Engineer: How does a nanobody grip a site made largely of loops, where acidic side chains and exposed backbone compete for water beside small hydrophobic patches? The target is from the human E3 ubiquitin-protein ligase UHRF1.

Target sequence: GPLGSPEFSGPSCKHCKDDVNRLCRVCACHLCGGRQDPDKQLMCDECDMAFHIYCLDPPLSSVPSEDEWYCPECRND

Starting nanobody: QVQLVESGGALVQPGGSLRLSCAASGFTLYRVKVRWYRQAPGKEREWVAGMQIFNNQRSYEDSVKGRFTISRDDARNTVYLQMNSLKPEDTAVYYCNVRDGRNYWGQGTQVTVSS

The predicted pose of the binder on its target:
Amino acid sequence: GPLGSPEFSGPSCKHCKDDVNRLCRVCACHLCGGRQDPDKQLMCDECDMAFHIYCLDPPLSSVPSEDEWYCPECRND
Amino acid sequence: QVQLVESGGALVQPGGSLRLSCAASGFTLYRVKVRWYRQAPGKEREWVAGMQIFNNQRSYEDSVKGRFTISRDDARNTVYLQMNSLKPEDTAVYYCNVRDGRNYWGQGTQVTVSS
């Protein structure tokens, strides 16, 4: 089952209130807000936002297998 | 508050298997990465394997690929490291790590591979 914590009495995401019919750039893809294709989403090691590989510019053709990944905003030197 | 407890470390012969556990408390394992590191005496801590919890994506350091498998049990809020075909160079203290606003580390569990 889902990893809901019994210590919480409200929704897990304050922005979308866990409404799966709404786009959310906080708990789903940070670029498109879509919840689809979770196996194609990367989590940034700096800001903790998720990004579809195909929403990136340039898009990635596959999920990297490295320890750390940083989104374009957080790896901006 | 996040707390991590590793367990499962033991003395095992070369070629043997062990399963390590990292039990998490104080948060839901949802939008986090869980990582295993190891540290042999006199060496720096090195990354071994990692997993993005929300989508179950896994990654491994080259020397453990095909031998180690990271996995999770949602009901127990626990991540595992299955270690097969163990070699003496796998001897180390194994630590799990979670970032949830900051880095959290467990106390480690000793794995010793020796005849």

Analyst: All structures and outcomes here are computed, and none is measured. Numbering is sequential along each chain, without antibody conventions. Substitutions are always in the binder, and the residues they contact are the target's.

Engineer: In the opening round, CDR2's Ser59 rests against target Ser65. What does Ser59Leu do to affinity?

Analyst: Nothing meaningful; predicted affinity holds steady. Leucine's contacts are uncertain, and the starting design remains the current lead.

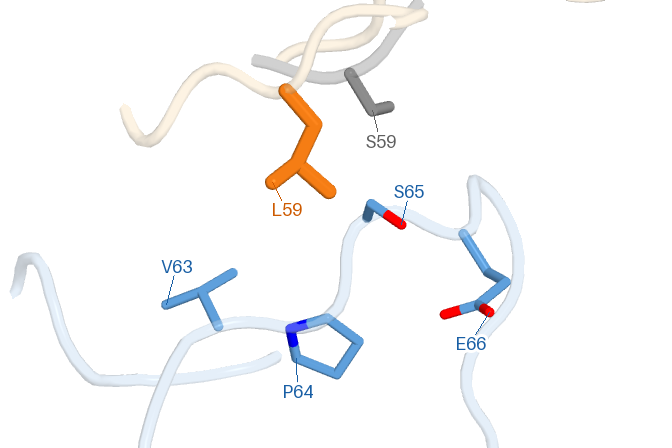
Ser59Leu near target Ser65 and Glu66, with the old side chain gray, the new one orange and target residues blue. Only one of the repeated predictions is pictured each time, with dashes for its possible hydrogen bonds; some don't hold up in repeat predictions, and the text doesn't count them.

Engineer: Does Ser59Glu, replacing that same serine, improve recognition?

Analyst: No, predicted recognition worsens. The pose is unreliable, but a carboxylate may be unwelcome near the target's acidic Glu66 and Asp67.

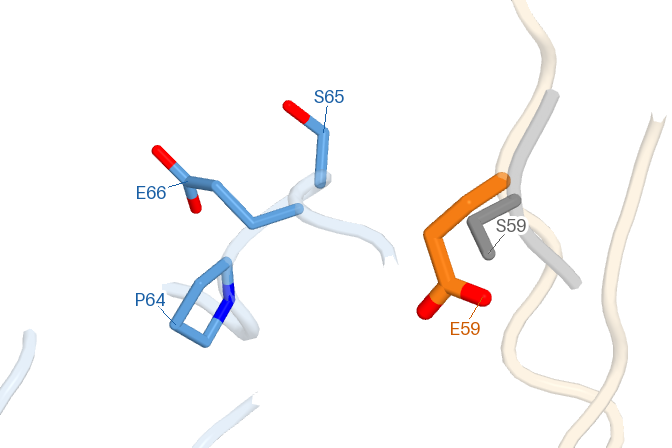
Ser59Glu beside target Pro64, Ser65 and Glu66.

Engineer: CDR1's Thr28 grazes target Phe8, while CDR3's Arg99 hydrogen-bonds to the Asp45 and Glu46 backbone and salt-bridges Asp48. Do Thr28Lys and Arg99Leu together make the binder stick better?

Analyst: No, modelled binding is worse, with no dependable pose. Leucine cannot supply arginine's polar bonds, though either substitution could be responsible.

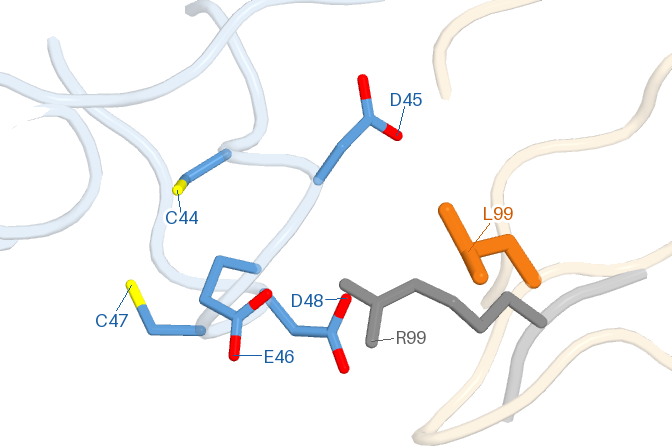
Arg99Leu, overlaid on the earlier pose, near target Asp45, Glu46 and Asp48.

Engineer: Does Arg99Gln, alone at that site, strengthen or weaken binding?

Analyst: Neither; predicted binding stays about the same. Glutamine hydrogen-bonds to Asp48, and the pose shifts, adding packing by binder Tyr30 but losing backbone bonds from binder Arg31 and Gln52. Charge seems dispensable here. The current lead stands.

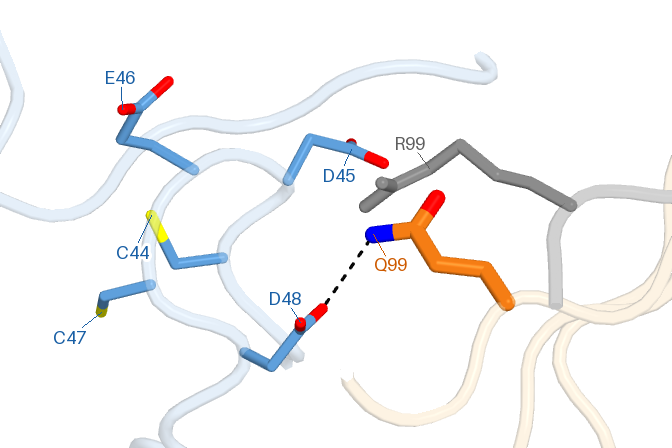
Arg99Gln near target Asp45, Glu46 and Asp48.

Engineer: In CDR1, Val32 brushes target Met43, and Arg35 salt-bridges Asp45 and Asp67. Does binding survive Val32Ser with Arg35Met intact?

Analyst: No, it is predicted to weaken. The geometry is uncertain. Losing the charge between two carboxylates is a plausible cause, but the serine may contribute.

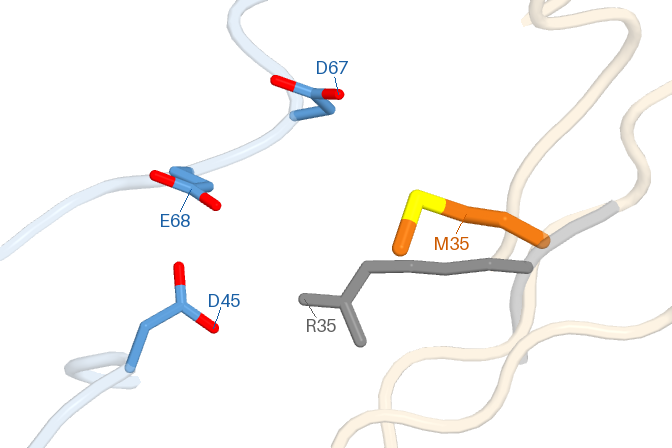
Arg35Met near target Asp45, Asp67 and Glu68.

Engineer: CDR2's Asn56 has no lasting target contact. What does Asn56Thr do to affinity?

Analyst: It raises predicted affinity, giving a new current lead. Threonine packs against Asp39 and hydrogen-bonds to it through both backbone and side chain. That short hydroxyl anchor apparently outweighs contacts lost at binder Asn55 and Ser59.

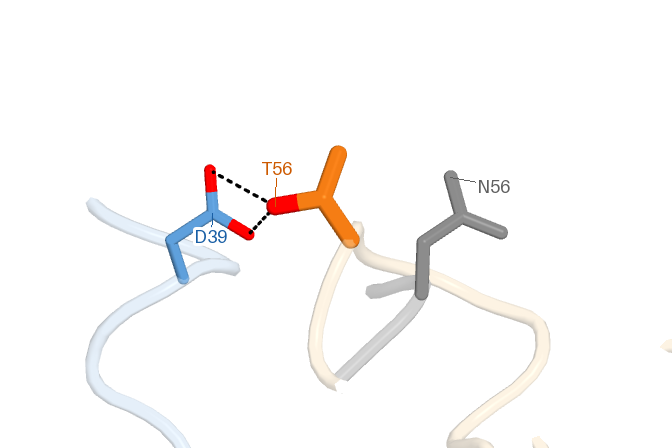
Asn56Thr beside target Asp39.

Engineer: Next to Val32 and its light Met43 contact, Lys33 packs on Met43 and salt-bridges Asp45. Do Val32Asn and Lys33Arg improve recognition?

Analyst: No, predicted recognition worsens sharply, and no clear pose emerges. Arginine keeps the charge, so its bulk or the loss of valine may be responsible.

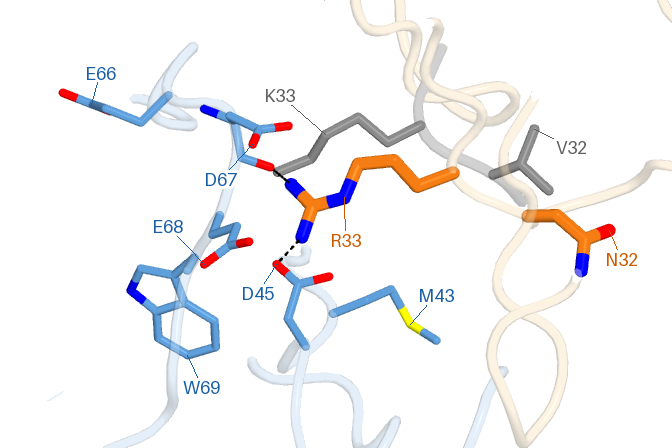
Lys33Arg and Val32Asn near target Met43, Asp45 and Asp67.

Engineer: Does Lys33Leu, replacing only that lysine, make it stick better?

Analyst: No, modelled binding is far worse. Its placement is uncertain, but leucine offers Asp45 no partner, suggesting hydrophobic contact alone is insufficient.

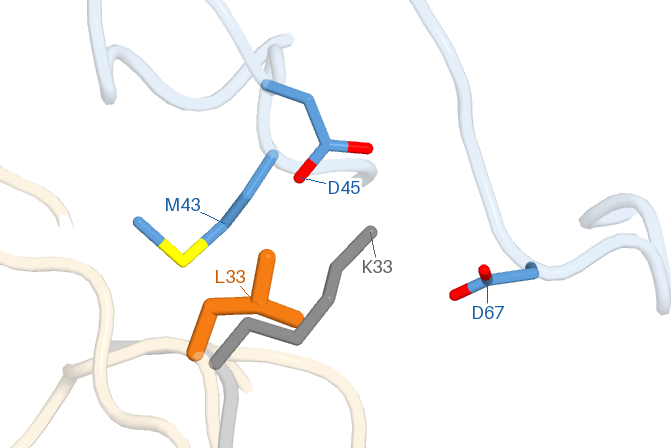
Lys33Leu, overlaid on the earlier pose, near target Met43, Asp45 and Asp67.

Engineer: CDR2's Gln57 packs on target Val63, and Arg99 still engages Asp45, Glu46 and Asp48. Do Gln57Arg and Arg99Lys strengthen or weaken binding?

Analyst: They are predicted to strengthen it, and both join the current lead. Arg57 lies against Leu42 and Val63 and hydrogen-bonds to the Pro64 and Glu66 backbone, a natural fit for a long chain with a donor tip. Lys99 preserves the backbone bonds and salt bridge, while binder Lys33 and Ser59 gain bonds to Asp67. Neither substitution can be credited separately.

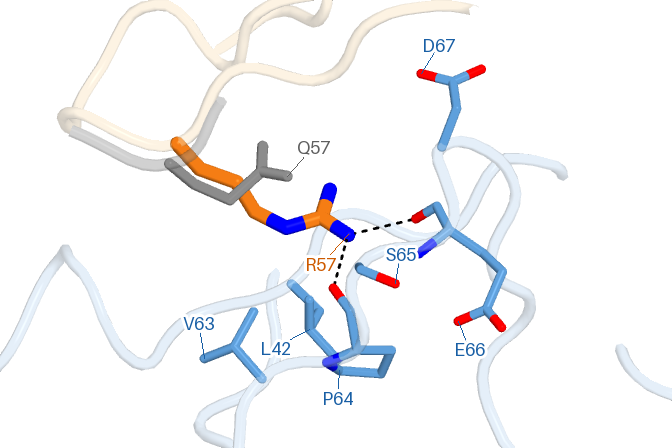
Gln57Arg among target Leu42, Val63, Pro64 and Glu66.

Engineer: CDR1's Arg31 packs on target Cys27 and hydrogen-bonds to its backbone and to Gln41. Does binding survive Arg31Phe?

Analyst: No, the prediction is much weaker binding. The ring packs against Pro11, Ser12, Cys13, Val26 and Cys27, but the pose shifts. Broader packing apparently cannot replace those hydrogen bonds.

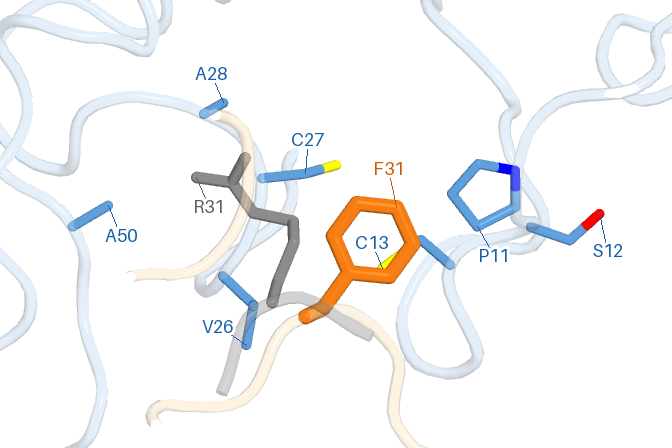
Arg31Phe near target Pro11, Ser12, Cys13, Val26 and Cys27.

Engineer: Thr56 packs on and hydrogen-bonds to target Asp39. What does Thr56Val do to affinity?

Analyst: It lowers predicted affinity greatly. Valine keeps the packing and backbone bond but lacks the hydroxyl, and binder Arg31 loses its bond to Gln41. Since the shapes nearly match, the hydroxyl probably matters.

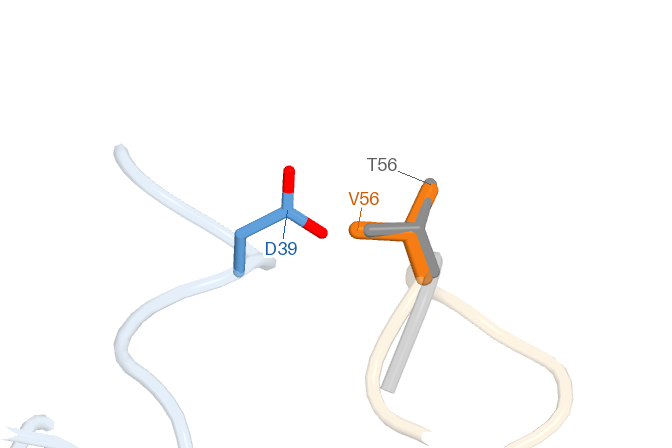
Thr56Val beside target Asp39.

Engineer: Take that threonine again, plus CDR3's Asp100, which sits near the like-charged target Asp48. Do Thr56Ile and Asp100Glu improve recognition?

Analyst: No, computed recognition is far worse. Isoleucine packs on Asp39 with neither hydrogen bond, and Glu100 finds no stable partner. This fits the valine result, though the glutamate's share is unknown.

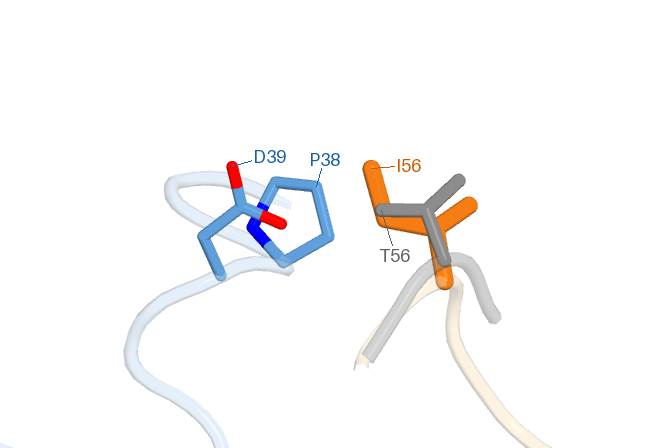
Thr56Ile near target Pro38 and Asp39, with the old binder overlaid on the new pose.

Engineer: Ser59 now hydrogen-bonds to and packs on target Asp67. Does Ser59Leu make this version stick better?

Analyst: Yes, it improves predicted binding and enters the current lead. Leucine gives up the hydrogen bond but packs across Ser65 and Asp67. The same substitution was neutral earlier, so the intervening changes may have positioned this loop to use a larger side chain.

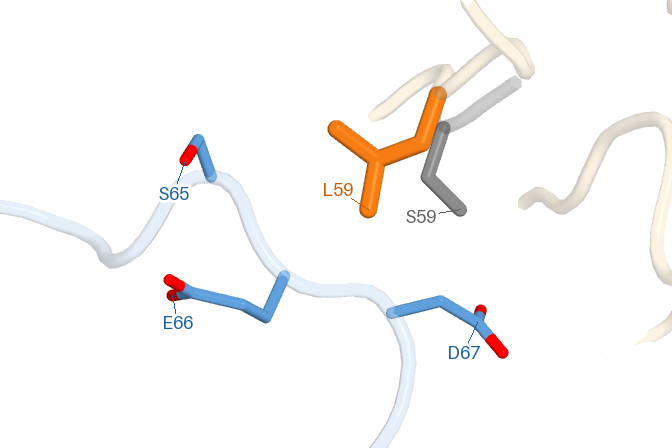
Ser59Leu beside target Ser65, Glu66 and Asp67.

Engineer: CDR1's Phe27 packs against target Leu3. Does Phe27Ile strengthen or weaken binding?

Analyst: It is predicted to weaken it greatly. Isoleucine holds no steady contact and the pose moves. The ring may provide reach or support the loop's shape.

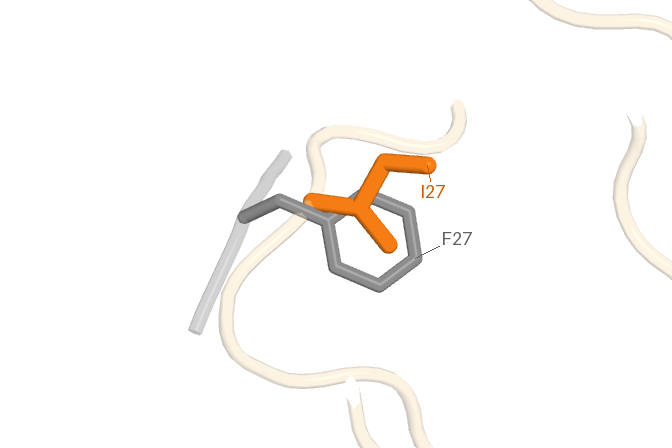
Phe27Ile, with the old binder overlaid on the new pose and no target residue close enough to draw.

Engineer: Asp100 packs on target Leu3 and remains near Asp48. Does binding survive Asp100Lys?

Analyst: Yes, it is predicted to stay intact, without gain. Lysine only grazes Asp48 and forms no salt bridge, which may explain why reversing the charge achieves little. The current lead keeps aspartate.

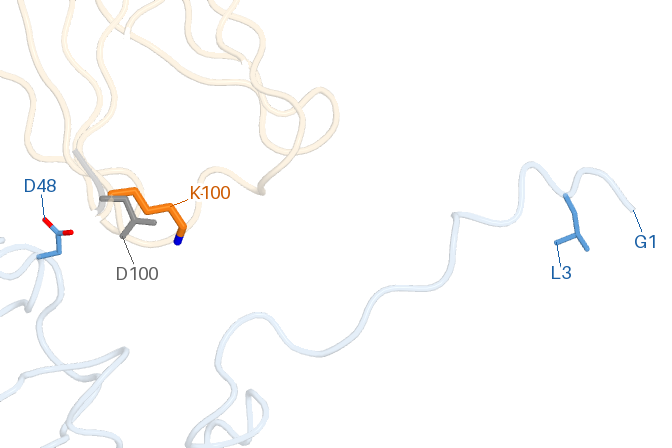
Asp100Lys near target Gly1, Leu3 and Asp48.

Engineer: Lys33 now bonds to the target's Met43 and Asp67 backbone, besides salt-bridging Asp45. What does Lys33Pro do to affinity?

Analyst: Predicted affinity falls steeply, with no trustworthy pose. Proline removes the amine, as leucine did, and may also distort the binder's backbone.

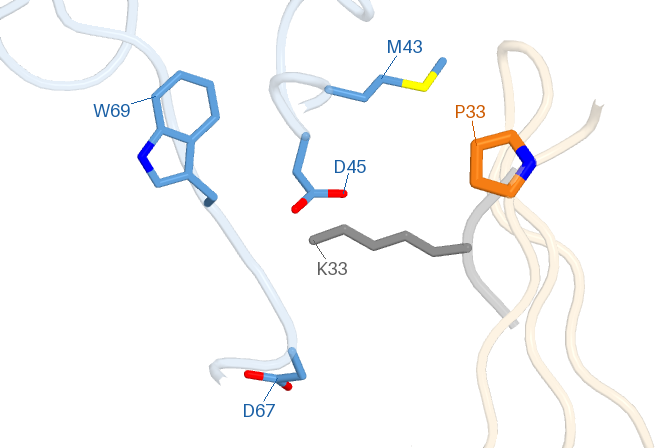
Lys33Pro near target Met43, Asp45 and Asp67.

Engineer: CDR1's Tyr30 packs against target Pro2, Ser12 and Cys27. Does Tyr30Ser improve recognition?

Analyst: No, modelled recognition is much worse. Serine merely brushes Ser12 and the pose shifts, suggesting the ring is needed to span that patch.

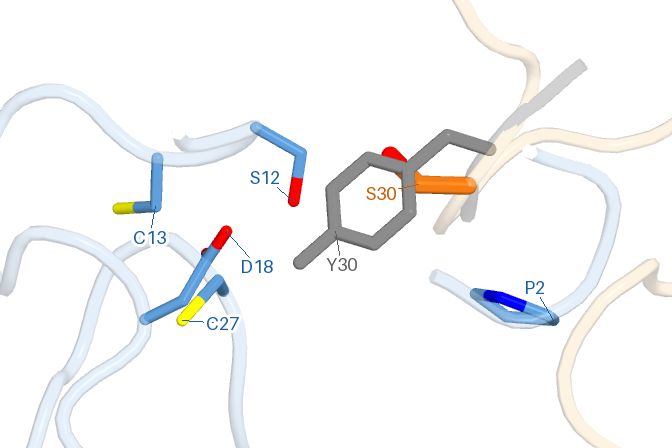
Tyr30Ser near target Pro2, Ser12 and Cys27.

Engineer: Back at Asp100, beside target Leu3 and Asp48, does Asp100Tyr make it stick better?

Analyst: No, predicted binding stays roughly where it was, so the current lead is unchanged. Tyrosine scarcely reaches Asp48, and binder Lys99 loses its bond to the Asp45 backbone. This position appears to contribute little.

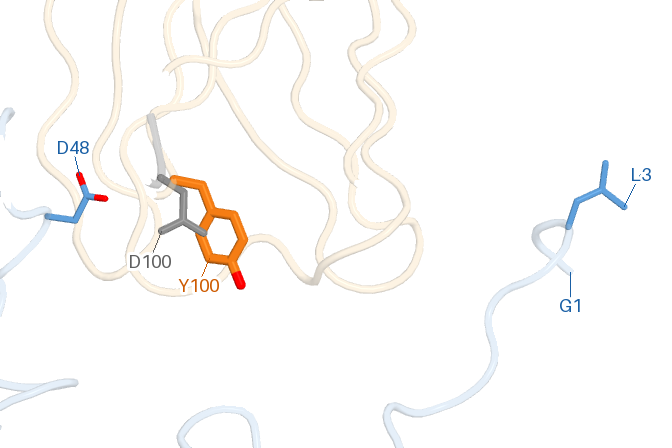
Asp100Tyr near target Gly1, Leu3 and Asp48.

Engineer: Thr28 lightly touches target Leu3, Gly4 and Ser5. Does Thr28Ala strengthen or weaken binding?

Analyst: It is predicted to weaken it greatly. Alanine keeps no steady contact, the pose shifts, and binder Arg57 loses its bond to the Glu66 backbone. Threonine's faint contacts don't explain so large a loss.

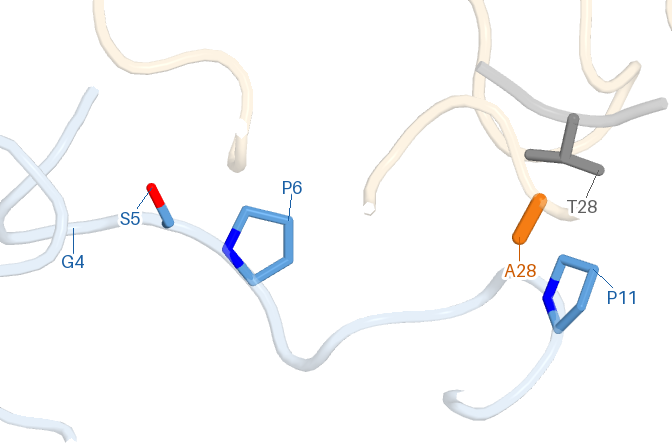
Thr28Ala near target Gly4, Ser5, Pro6 and Pro11.

Engineer: Which design comes out best overall?

Analyst: The one carrying Asn56Thr, Gln57Arg, Ser59Leu and Arg99Lys. Its predicted binding is far better than the starting design's, with moderate confidence in the interface.

Its sequence: QVQLVESGGALVQPGGSLRLSCAASGFTLYRVKVRWYRQAPGKEREWVAGMQIFNTRRLYEDSVKGRFTISRDDARNTVYLQMNSLKPEDTAVYYCNVKDGRNYWGQGTQVTVSS

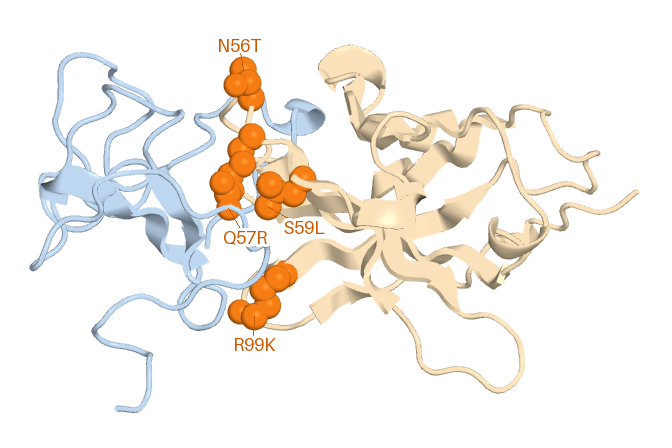
The final complex, with the target pale blue, the binder pale orange and the side chains that differ from the start as orange spheres.

Engineer: So what does this target want from a binder?

Analyst: The predictions favor well-placed hydrogen-bond donors for its carboxylates and backbone. That means binder Lys33 and Arg35 facing target Asp45 and Asp67, Arg31 at Cys27, and Thr56's hydroxyl at Asp39. Binder Arg57 with Lys99 is favored as a pair, although position 99 tolerated neutral glutamine in the starting design. Binder Gln52 and Phe54 engage target Gln41 and Met43, but neither was varied.

For packing, they favor aromatic rings at binder positions 27 and 30, and leucine at 59 once the other changes are present. Thr28 is best kept, while position 100 accepts lysine or tyrosine without benefit. They argue against an acid at 59, shrinking the CDR1 rings, and trading the donors at 31, 33 or 56 for hydrophobic side chains.